# Fitting an antibody to a charged, helical face of leucine-responsive regulatory protein

A surface that mixes opposite charges with greasy side chains is awkward to bind. Covering a charged group strips away its water, so a binder has to offer a polar partner in return while finding nonpolar company for the carbon next door. This site on leucine-responsive regulatory protein poses that problem, with glutamates, arginines and a lysine set among leucines, prolines and a methionine on helices and loops.

The target: MSIINVDRYDLALLTELQRDGHITNSALGQKVHLSTSQISRRVQRLEEAHVIERYTAVLDPAVVGLGVTAFTTVTLDRQGETRGELFEKLVETMPEVTECFSITGEADYILRIVAPDLAAFSEFMMTRLLRLPGVTNVKSNITLKKVKQSHELPLEHVMQPVKSHQRIKFSQ

The starting antibody Fv: VH: EVQLVESGGGLVQPGGSLRLSCAASGFTISIYNMSWVRQAPGKGLEWVSLIRKTEGSTYYADSVKGRFTISRDNSKNTLYLQMNSLRAEDTAVYYCAREGGKYYPLAFGVWGQGTLVTVSS VL: DIQMTQSPSSLSASVGDRVTITCQASQDILSFLNWYQQKPGKAPKLLIYDATKLETGVPSRFSGSGSGTDFTFTISSLQPEDIATYYCQQNVLFTETFGQGTKVEIK

The two are predicted to dock like this:
Amino acid sequence: MSIINVDRYDLALLTELQRDGHITNSALGQKVHLSTSQISRRVQRLEEAHVIERYTAVLDPAVVGLGVTAFTTVTLDRQGETRGELFEKLVETMPEVTECFSITGEADYILRIVAPDLAAFSEFMMTRLLRLPGVTNVKSNITLKKVKQSHELPLEHVMQPVKSHQRIKFSQ
Amino acid sequence: EVQLVESGGGLVQPGGSLRLSCAASGFTISIYNMSWVRQAPGKGLEWVSLIRKTEGSTYYADSVKGRFTISRDNSKNTLYLQMNSLRAEDTAVYYCAREGGKYYPLAFGVWGQGTLVTVSS
Amino acid sequence: DIQMTQSPSSLSASVGDRVTITCQASQDILSFLNWYQQKPGKAPKLLIYDATKLETGVPSRFSGSGSGTDFTFTISSLQPEDIATYYCQQNVLFTETFGQGTKVEIK
């Protein structure tokens, strides 16, 4: 993929779009001091370059009745090279698992799991997750309070001189 | 309705290149694992390549590794197969297939009708 | 790579006969095996997933069994519309593989 050049206006409009993806081009133009036509062209360019991956709605879990969020670490047995791939394929089929990462350390994966209540969470754990092939250890931490959850990525580092690993280059 | 439509097949000389397209409708391509599967005339099915949903890791059959590249364009909801250094044994009907669904999460439940690629001098 | 060996390569049977096709994996694939039907000039159609489960709208005369490395596909009473080639396929890995296929014909 080619490197894409961005300027301070591109960074400003990315910042605003991360806060309100539903913002009109007119309102965005007022905030970043660009015409509506400039906003339209820049946003389209950023979308085509996949700097903006997609737009989505963020729902309030309480309103939709999801009262439990847990972070669960999973350890797999090391029998055969297929265990990790199979685990990942099966997790992809579980809507209760909203995030799954391969991690360093003693556990192999960490999952973010949502459920309506503890009974539903326990049922998911017992009937689905723990029954996956190769699972040898599972440790769940149920969240008590959402202190911070941000979907906004910081962009200040982009204004620094280009490093060889970046797909994005700042100009001006 | 859920559909996959392949295009871009044709006649090409050995050593040539061709890009196949698979237009998806009725679903968002990036949230499913997608594959190319081919079938030489009178022969069986051969899995060619897969691109994973979301993060987009790619996998290839040994027979095409280094010559073929699977990709997708999420803004056009389209899967691609770039085929380089084509050989006579690459002659086949190429199918686009979606992995997954509500009741068959890991099987190929949705297939296109295929596009013919012929590699001959 | 996981090799999938199907047998027989072809068979002929009469309407009403029980037809059995086997599929052997080169390593343990648990129950992650699917069966497809392909009629001439058409795309494959999923019949059975996870070794034993029928896809929606598939007639009950079709069934699958097995786990590990040895799998069996059965048509309990062959019908004229069942003339096709049948394929097994493992999906335990992202590098997926098909069996060679079994052509089924009516005598």
């Amino acid at each position: 993929m080619s490197i894409i050049n961005v300027d301070r206006y591109d960074l400003a409009l990315l910042t605003e779009l991360q806060r309100d993806g539903h913002i009109t081009n007119s309102a965005l133009g007022q905030k970043v001091h660009l015409s509506t036509s400039q906003i339209s062209r820049r946003v389209q360019r950023l979308e085509e370059a996949h700097v903006i991956e997609r737009y989505t709605a963020v729902l309030d879990p309480a309103v939709v009745g999801l009262g439990v969020t847990a972070f669960t670490t999973v350890t797999l047995d090391r029998q055969g090279e297929t265990r990790g791939e199979l685990f990942e394929k099966l997790v992809e089929t579980m809507p209760e698992v909203t995030e799954c990462f391969s991690i360093t350390g003693e556990a192999d994966y960490i999952l973010r799991i949502v459920a309506p209540d503890l009974a539903a969470f326990s049922e998911f754990m017992m009937t689905r997750l723990l029954r996956l092939p190769g699972v040898t250890n599972v440790k769940s931490n149920i969240t008590l309070k959402k202190v911070k959850q941000s979907h906004e990525l910081p962009l200040e580092h982009v204004m620094q001189p280009v490093k060889s690993h970046q797909r994005i280059k700042f100009s001006q | 309705e859920v559909q996959l439509v392949e295009s871009g097949g044709g006649l090409v000389q050995p050593g040539g290149s061709l890009r196949l397209s698979c237009a998806a409708s009725g679903f968002t391509i990036s949230i499913y694992n997608m594959s190319w599967v081919r079938q030489a005339p009178g022969k069986g099915l051969e899995w060619v390549s897969l691109i994973r949903k979301t993060e987009g890791s790619t996998y290839y059959a040994d027979s095409v590794k280094g010559r073929f590249t699977i990709s997708r364009d999420n803004s056009k909801n389209t899967l691609y197969l770039q085929m380089n250094s084509l050989r006579a044994e690459d002659t086949a009907v190429y199918y686009c297939a979606r992995e997954g669904g509500k009741y068959y999460p890991l099987a190929f439940g949705v297939w296109g009708q295929g596009t013919l690629v012929t590699v001959s001098s | 790579d996981i090799q999938m060996t199907q047998s027989p390569s072809s068979l002929s049977a009469s309407v009403g006969d029980r037809v059995t096709i086997t599929c052997q994996a080169s390593q343990d694939i648990l129950s992650f095996l699917n069966w497809y039907q392909q009629k001439p000039g058409k795309a494959p159609k999923l019949l059975i997933y996870d070794a034993t489960k029928l896809e929606t709208g598939v007639p009950s005369r079709f069934s699958g069994s097995g786990s590990g490395t040895d799998f069996t596909f059965t048509i309990s009473s062959l019908q004229p519309e069942d003339i096709a080639t049948y394929y097994c396929q493992q999906n335990v890995l992202f590098t997926e593989t098909f069996g060679q296929g079994t052509k089924v014909e009516i005598k």

The structures and verdicts here are a prediction model's reading of the interface, not laboratory measurements. Each round made substitutions in the best design so far, called the reference, and was compared with it. Antibody residues are marked VH or VL and numbered sequentially along each chain. The first reference was the starting design, which could not be placed on the target with confidence.

## Round 1: VH R52->N and VH Y59->D

VH R52->N and VH Y59->D together ranked worse than the start. They removed a positive charge from CDR-H2 and swapped an aromatic ring for an acid. Neither design had a dependable binding mode, so no contact could explain the decline.

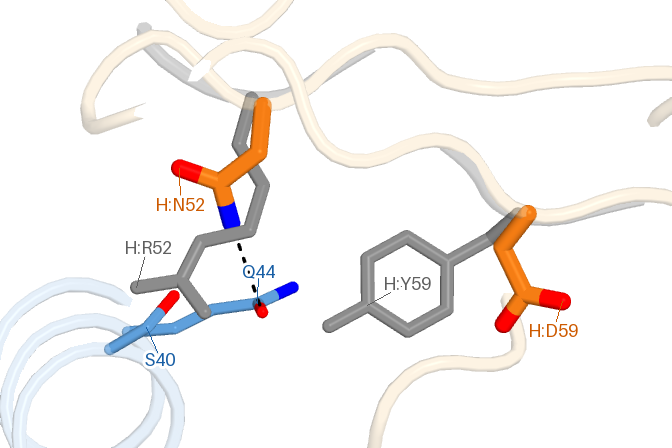
VH R52->N and VH Y59->D with target S40 and Q44, the old binder overlaid on the new pose; close-ups show old side chains in gray, new ones in orange and target residues in blue. In every panel, a dashed line is a polar contact in that particular model; the text goes by what most predictions agree on, which may be fewer bonds.

## Round 2: VH Y59->F and VL F94->R

Pairing VH Y59->F with VL F94->R was predicted to be harmful. CDR-H2 lost a hydroxyl, and CDR-L3 traded a hydrophobic ring for a flexible cation. The placement remained uncertain, leaving the cause unclear.

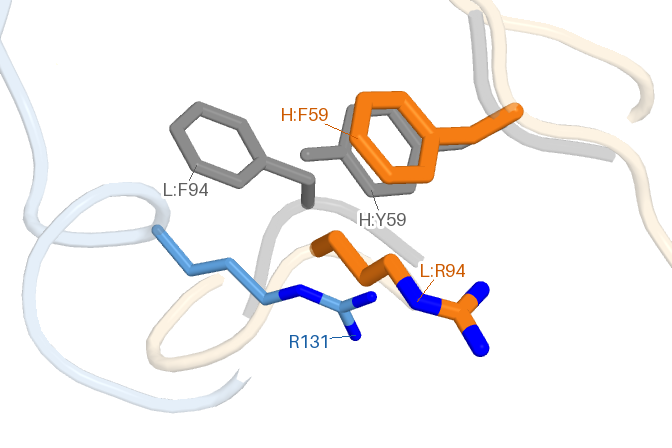
VL F94->R and VH Y59->F with target R131, the old binder overlaid on the new pose.

## Round 3: VL F32->G and VL E96->Y

With VL F32->G and VL E96->Y, predicted binding was reduced. The substitutions deleted an aromatic side chain from CDR-L1 and an acid from CDR-L3. Again there were no trustworthy contacts to compare.

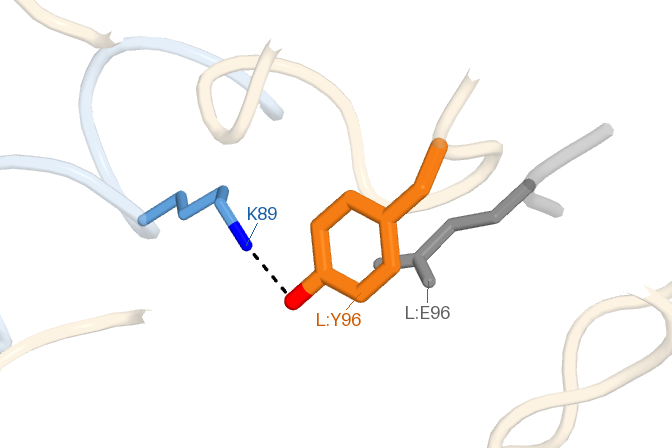
VL E96->Y shown with target K89.

## Round 4: VH Y59->Q and VL L93->Y

VH Y59->Q and VL L93->Y ranked worse. CDR-H2 gave up a ring and CDR-L3 gained one, but the antibody still found no convincing seat. Every replacement of VH Y59 had come with a second substitution, so the declines could not be pinned on that tyrosine. The start remained the reference.

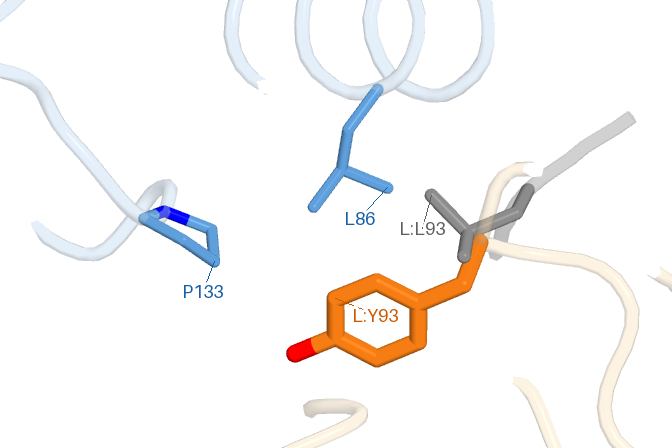
VL L93->Y with target L86 and P133, the old binder overlaid on the new pose.

## Round 5: VH S30->R and VH P105->K

VH S30->R and VH P105->K were predicted to boost binding greatly, and both were carried forward in a new reference. The antibody now had an interpretable pose, with CDR-H3 against the target's stretch around T93 and CDR-L3 along the helix bearing E85 and K89.

The new side chains did little to explain this. VH R30, in CDR-H1, lay against target R54 despite their like charges, and VH K105 made no lasting target contact. Proline restricts the backbone, so replacing it may have let CDR-H3 adopt a better shape, but the two effects were not separated.

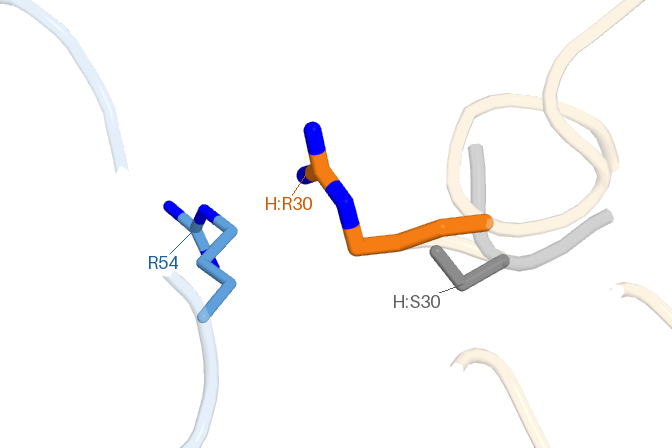
VH S30->R shown with target R54.

## Round 6: VL F94->W and VL E96->D

After VL F94->W and VL E96->D, the modelled interaction got much weaker. In the reference, VL F94 rested on target E85, E88 and K89 and made a backbone hydrogen bond to E85, while VL E96 formed a salt bridge with K89. The variant had no reliable pose.

Both substitutions look conservative, yet tryptophan needs more room and aspartate reaches one carbon less far. Crowding or an overstretched salt bridge could have been responsible.

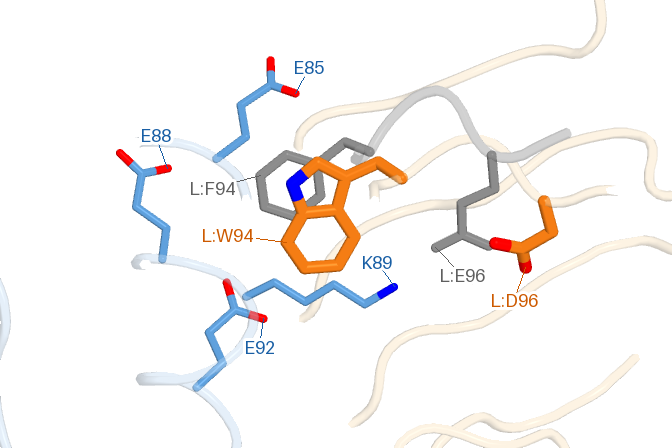
VL F94->W and VL E96->D shown with target E85, E88, K89 and E92.

## Round 7: VH G101->R and VL F32->L

The combination of VH G101->R and VL F32->L was predicted to be very harmful. VH G101 had only grazed target T93, whereas VL F32 had covered the hydrophobic pair L86 and L90. Afterwards the antibody could no longer be placed with confidence. Leucine may have covered that patch less well than a flat ring, or arginine may have been too bulky for a glycine's place in CDR-H3.

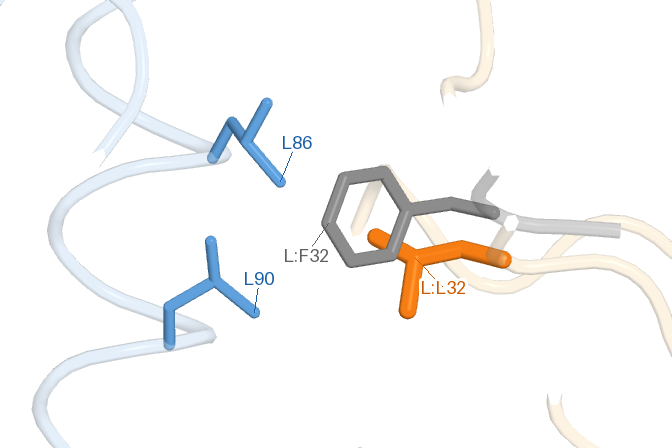
VL F32->L shown with target L86 and L90.

## Round 8: VH Y104->E and VL T52->D

VH Y104->E with VL T52->D ranked far worse. VH Y104 had nestled against target L90, M94, R128 and L132, with a backbone hydrogen bond to T93 and another hydrogen bond to the backbone of R128. The glutamate instead lay against target E92 in a shifted pose. VL position 52 had no persistent target contact in either form.

VH R30 moved from target R54 to a salt bridge with E53, and VH K53 lost its hold on target E92. The damage probably reflected this wider rearrangement, which could not be assigned to either new acid alone.

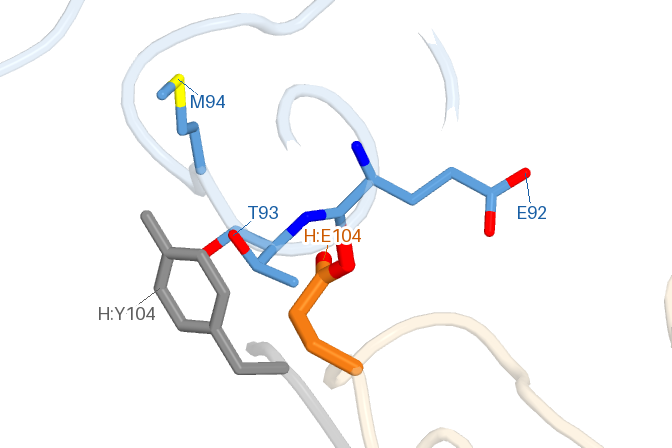
VH Y104->E with target E92, T93 and M94, the old binder overlaid on the new pose.

## Round 9: VH R30->W and VL F94->N

VH R30->W and VL F94->N left predicted binding essentially unchanged, and the reference stayed. VH W30 still leaned on target R54, now without the like charge. VL N94 lost the ring's packing but kept the backbone hydrogen bond to target E85. Elsewhere, VH T54 gained a hydrogen bond to target E92, and VH E99 lost its salt bridge with K89.

Gains and losses may have cancelled. In this combination, at least, neither the arginine nor the phenylalanine was indispensable.

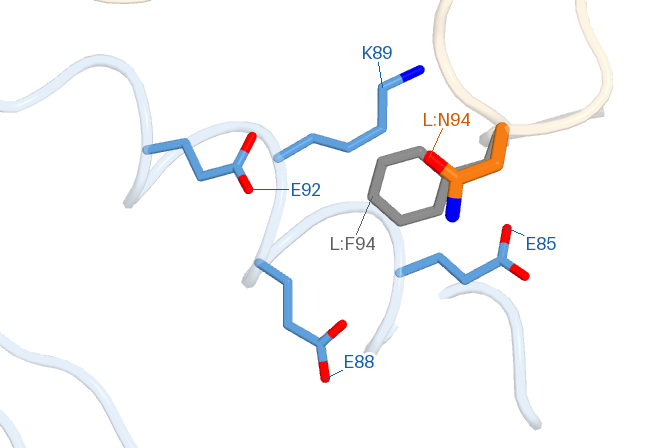
VL F94->N shown with target E85, E88, K89 and E92.

## Round 10: VL L30->Y and VL V92->L

VL L30->Y and VL V92->L were predicted to diminish binding sharply. VL L30 had sat against target P133, and VL V92 had brushed T82, E85, L86 and K89. With both enlarged, no credible pose remained. Light contact need not mean spare room, and either larger side chain may have pushed VL away from the helix.

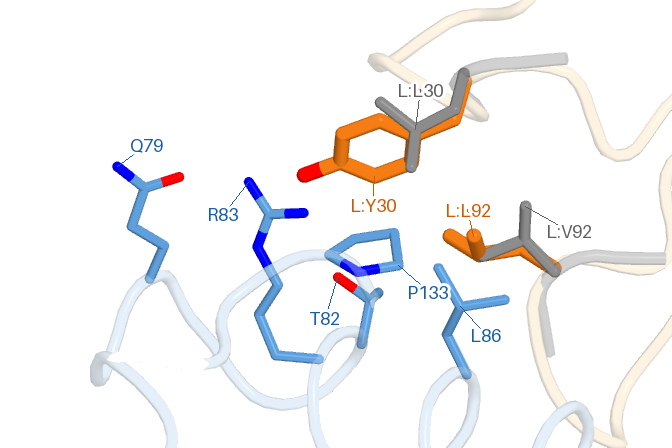
VL L30->Y and VL V92->L with target Q79, T82, R83, L86 and P133, the variant overlaid on the earlier pose.

## Round 11: VH Y103->R and VH Y104->F

With VH Y103->R and VH Y104->F, the modelled interaction got weaker. VH Y103 had lain across target P95, E96 and R128, hydrogen bonding to E96 and pairing its backbone with that of T93. Arginine held no consistent contact, although an acid had been within the tyrosine's reach.

VH F104 lost the hydrogen bonds of its predecessor and moved from the hydrophobic patch onto target T93 and P95. The pose shifted too, suggesting that the two tyrosines had helped position the antibody.

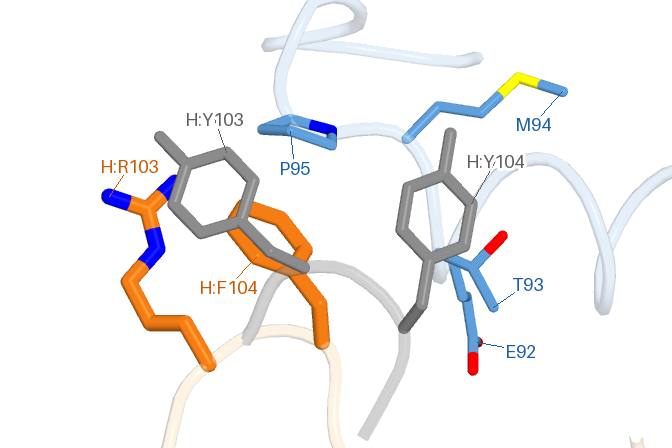
VH Y104->F and VH Y103->R with target E92, T93, M94 and P95, the old binder overlaid on the new pose.

## Round 12: VH Y103->G and VL L93->Y

VH Y103->G and VL L93->Y were predicted to be harmful. Glycine kept none of the tyrosine's contacts, even the backbone pairing with target T93. VL L93 had touched target T82 and E85 and made a backbone hydrogen bond to K89; VL Y93 touched T82 and L86 and lacked that bond.

The pose shifted, and VH N33 lost its hydrogen bond to target E92. Both replacements of VH Y103 had now accompanied a displaced antibody, consistent with an anchoring role, though neither was tested alone.

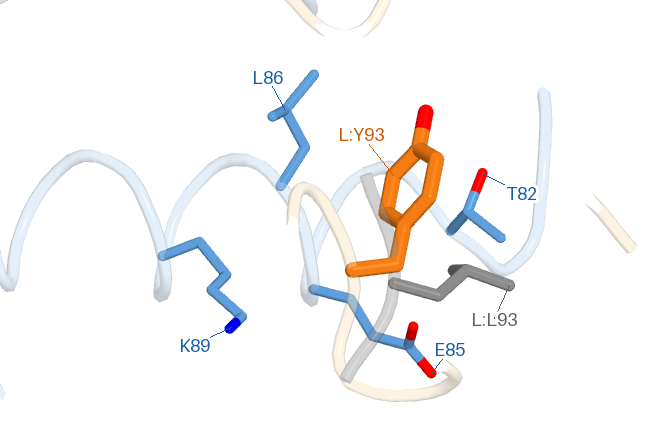
VL L93->Y shown with target T82, E85, L86 and K89.

## Round 13: VH Y104->E and VL N91->G

The pair VH Y104->E and VL N91->G was predicted to be harmless, but offered no gain and was not kept. This time VH E104 stayed against target L90 and retained the backbone hydrogen bond to T93, while losing the contacts with M94, R128 and L132. VL G91 preserved the backbone hydrogen bond to target K89.

The same glutamate had appeared in round 8 with a very different result, so losing this ring was not inevitably costly. Keeping the backbone in place may have mattered more, or the smaller VL residue may have compensated.

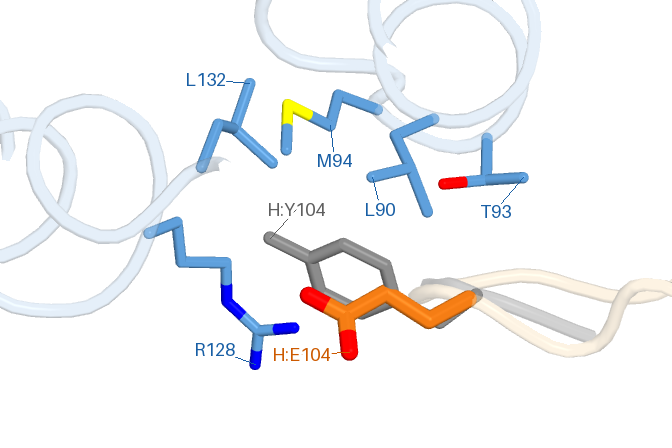
VH Y104->E shown with target L90, T93, M94, R128 and L132.

## Round 14: VL K53->T and VL N91->S

Predicted binding was improved by VL K53->T and VL N91->S, and this design became the reference. VL position 53, in CDR-L2, had no sustained target contact before or after. VL S91 made the same backbone hydrogen bond to target K89 as asparagine and glycine had, as might be expected of a bond that needs no side chain. A smaller residue may have eased the fit, but the contacts did not reveal the source of the gain.

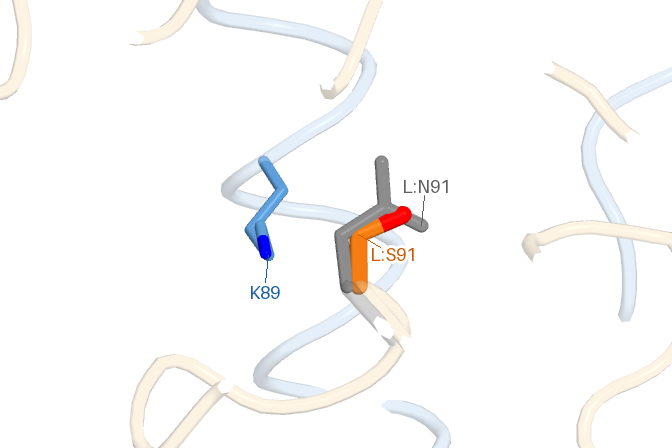
VL N91->S shown with target K89.

## Round 15: VH R30->D and VH K102->W

VH R30->D and VH K102->W ranked worse. Aspartate turned the like-charge encounter with target R54 into a salt bridge, and VH W102 rested on target P95 as the lysine had. Those contacts did not explain the decline. An exposed salt bridge often earns little because water competes for both partners, and the bulky tryptophan may have carried a cost within CDR-H3.

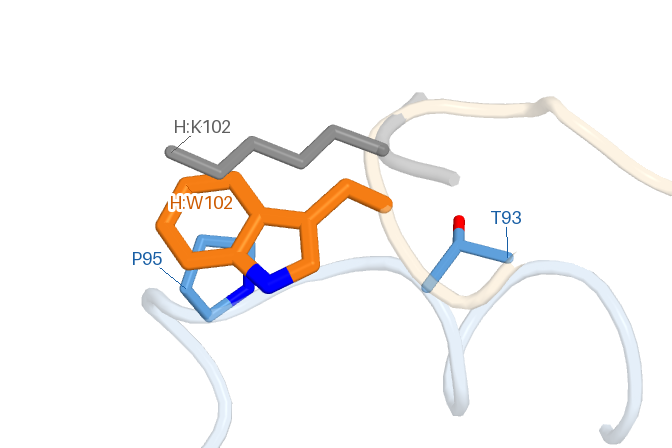
VH K102->W shown with target T93 and P95.

## Round 16: VH I31->L and VL L30->I

With VH I31->L and VL L30->I, the modelled interaction got stronger, and both substitutions entered the reference. VH position 31 made no regular target contact either way. VL I30 sat against target P133 as leucine had, while VH K102 lost its contact with P95.

Each substitution only moved a branch point, preserving size and hydrophobicity. A subtle change in fit or loop shape is plausible, but no new contact accounted for the improvement.

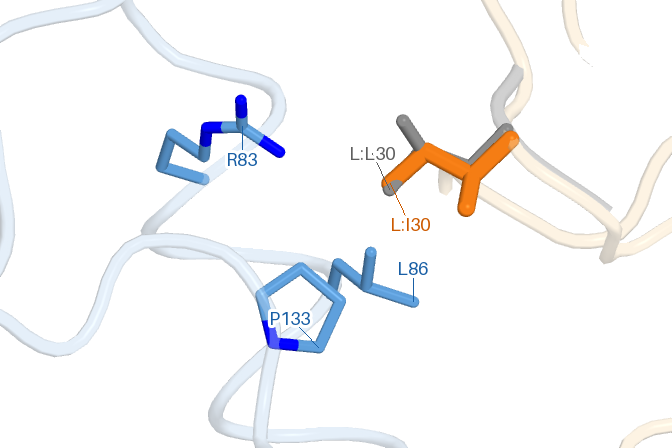
VL L30->I shown with target R83, L86 and P133.

## Round 17: VH T54->V and VH G109->A

VH T54->V and VH G109->A were predicted to reduce binding greatly. VH T54 had just reached target E92, and valine, with a methyl in place of the hydroxyl, made no stable contact. VH position 109 had no steady target contact in either design, yet VL V92 lost its packing against target T82.

These small contact changes hardly explained so large a drop. The hydroxyl may have suited its acidic neighbour, or the base of CDR-H3 may have needed glycine's flexibility.

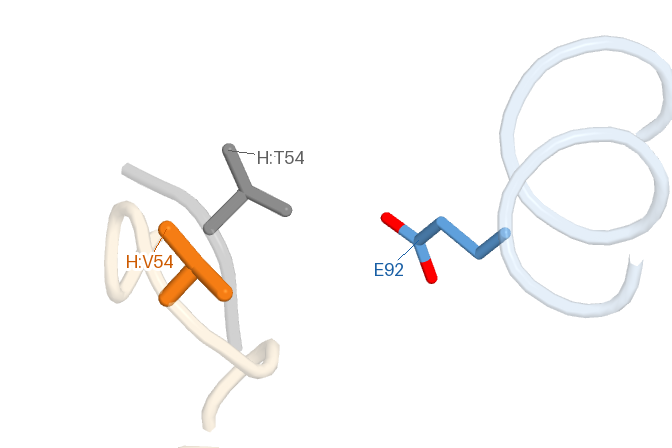
VH T54->V shown with target E92.

## What this target wants from a binder

The best design came from round 16 and combined VH S30->R, I31->L and P105->K with VL L30->I, K53->T and N91->S. It ranked far better than the start, and its predicted interface was moderately confident.

Its sequence: VH: EVQLVESGGGLVQPGGSLRLSCAASGFTIRLYNMSWVRQAPGKGLEWVSLIRKTEGSTYYADSVKGRFTISRDNSKNTLYLQMNSLRAEDTAVYYCAREGGKYYKLAFGVWGQGTLVTVSS VL: DIQMTQSPSSLSASVGDRVTITCQASQDIISFLNWYQQKPGKAPKLLIYDATTLETGVPSRFSGSGSGTDFTFTISSLQPEDIATYYCQQSVLFTETFGQGTKVEIK

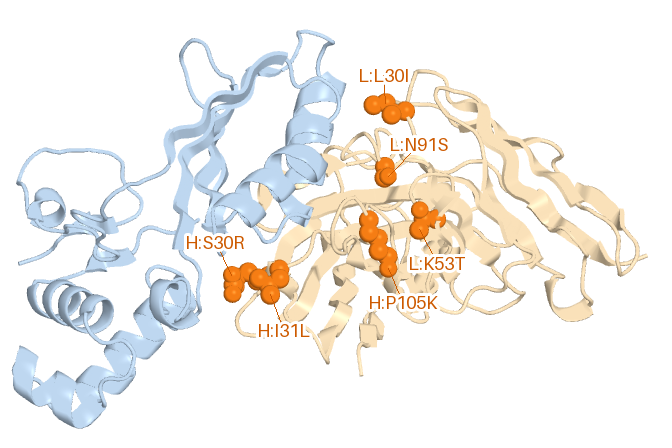
The whole final complex, with the target in pale blue, the binder in pale orange and side chains that differ from the start as orange spheres.

The predictions favor a binder that answers the charges on the central helix. Target K89 was met by the long acids VH E99 and VL E96 and by the backbone at VL S91 and L93. Target E88 and E92 formed salt bridges with VH R52, and E92 also took hydrogen bonds from VH N33 and K53.

They also favor hydrophobic cover beside those charges: the VL F32 ring over target L86 and L90, VH L106 against K89 and L90, and compact aliphatic residues at VL 30 and 92 against P133 and T82. VH Y103 and Y104 combined ring packing with hydrogen bonds around target T93, although position 104 accepted glutamate in one pairing. VL 91 and 94 could also shrink while keeping their backbone bonds.

Because substitutions came in pairs, the cautions are inferences. The predictions argue against extra bulk at VL 30, 92 and 93, against replacing VH Y103, and against adding side chains at the CDR-H3 glycines. Above all, they favor keeping the loops seated on the target's E85 to E96 stretch over chasing a new salt bridge at the rim.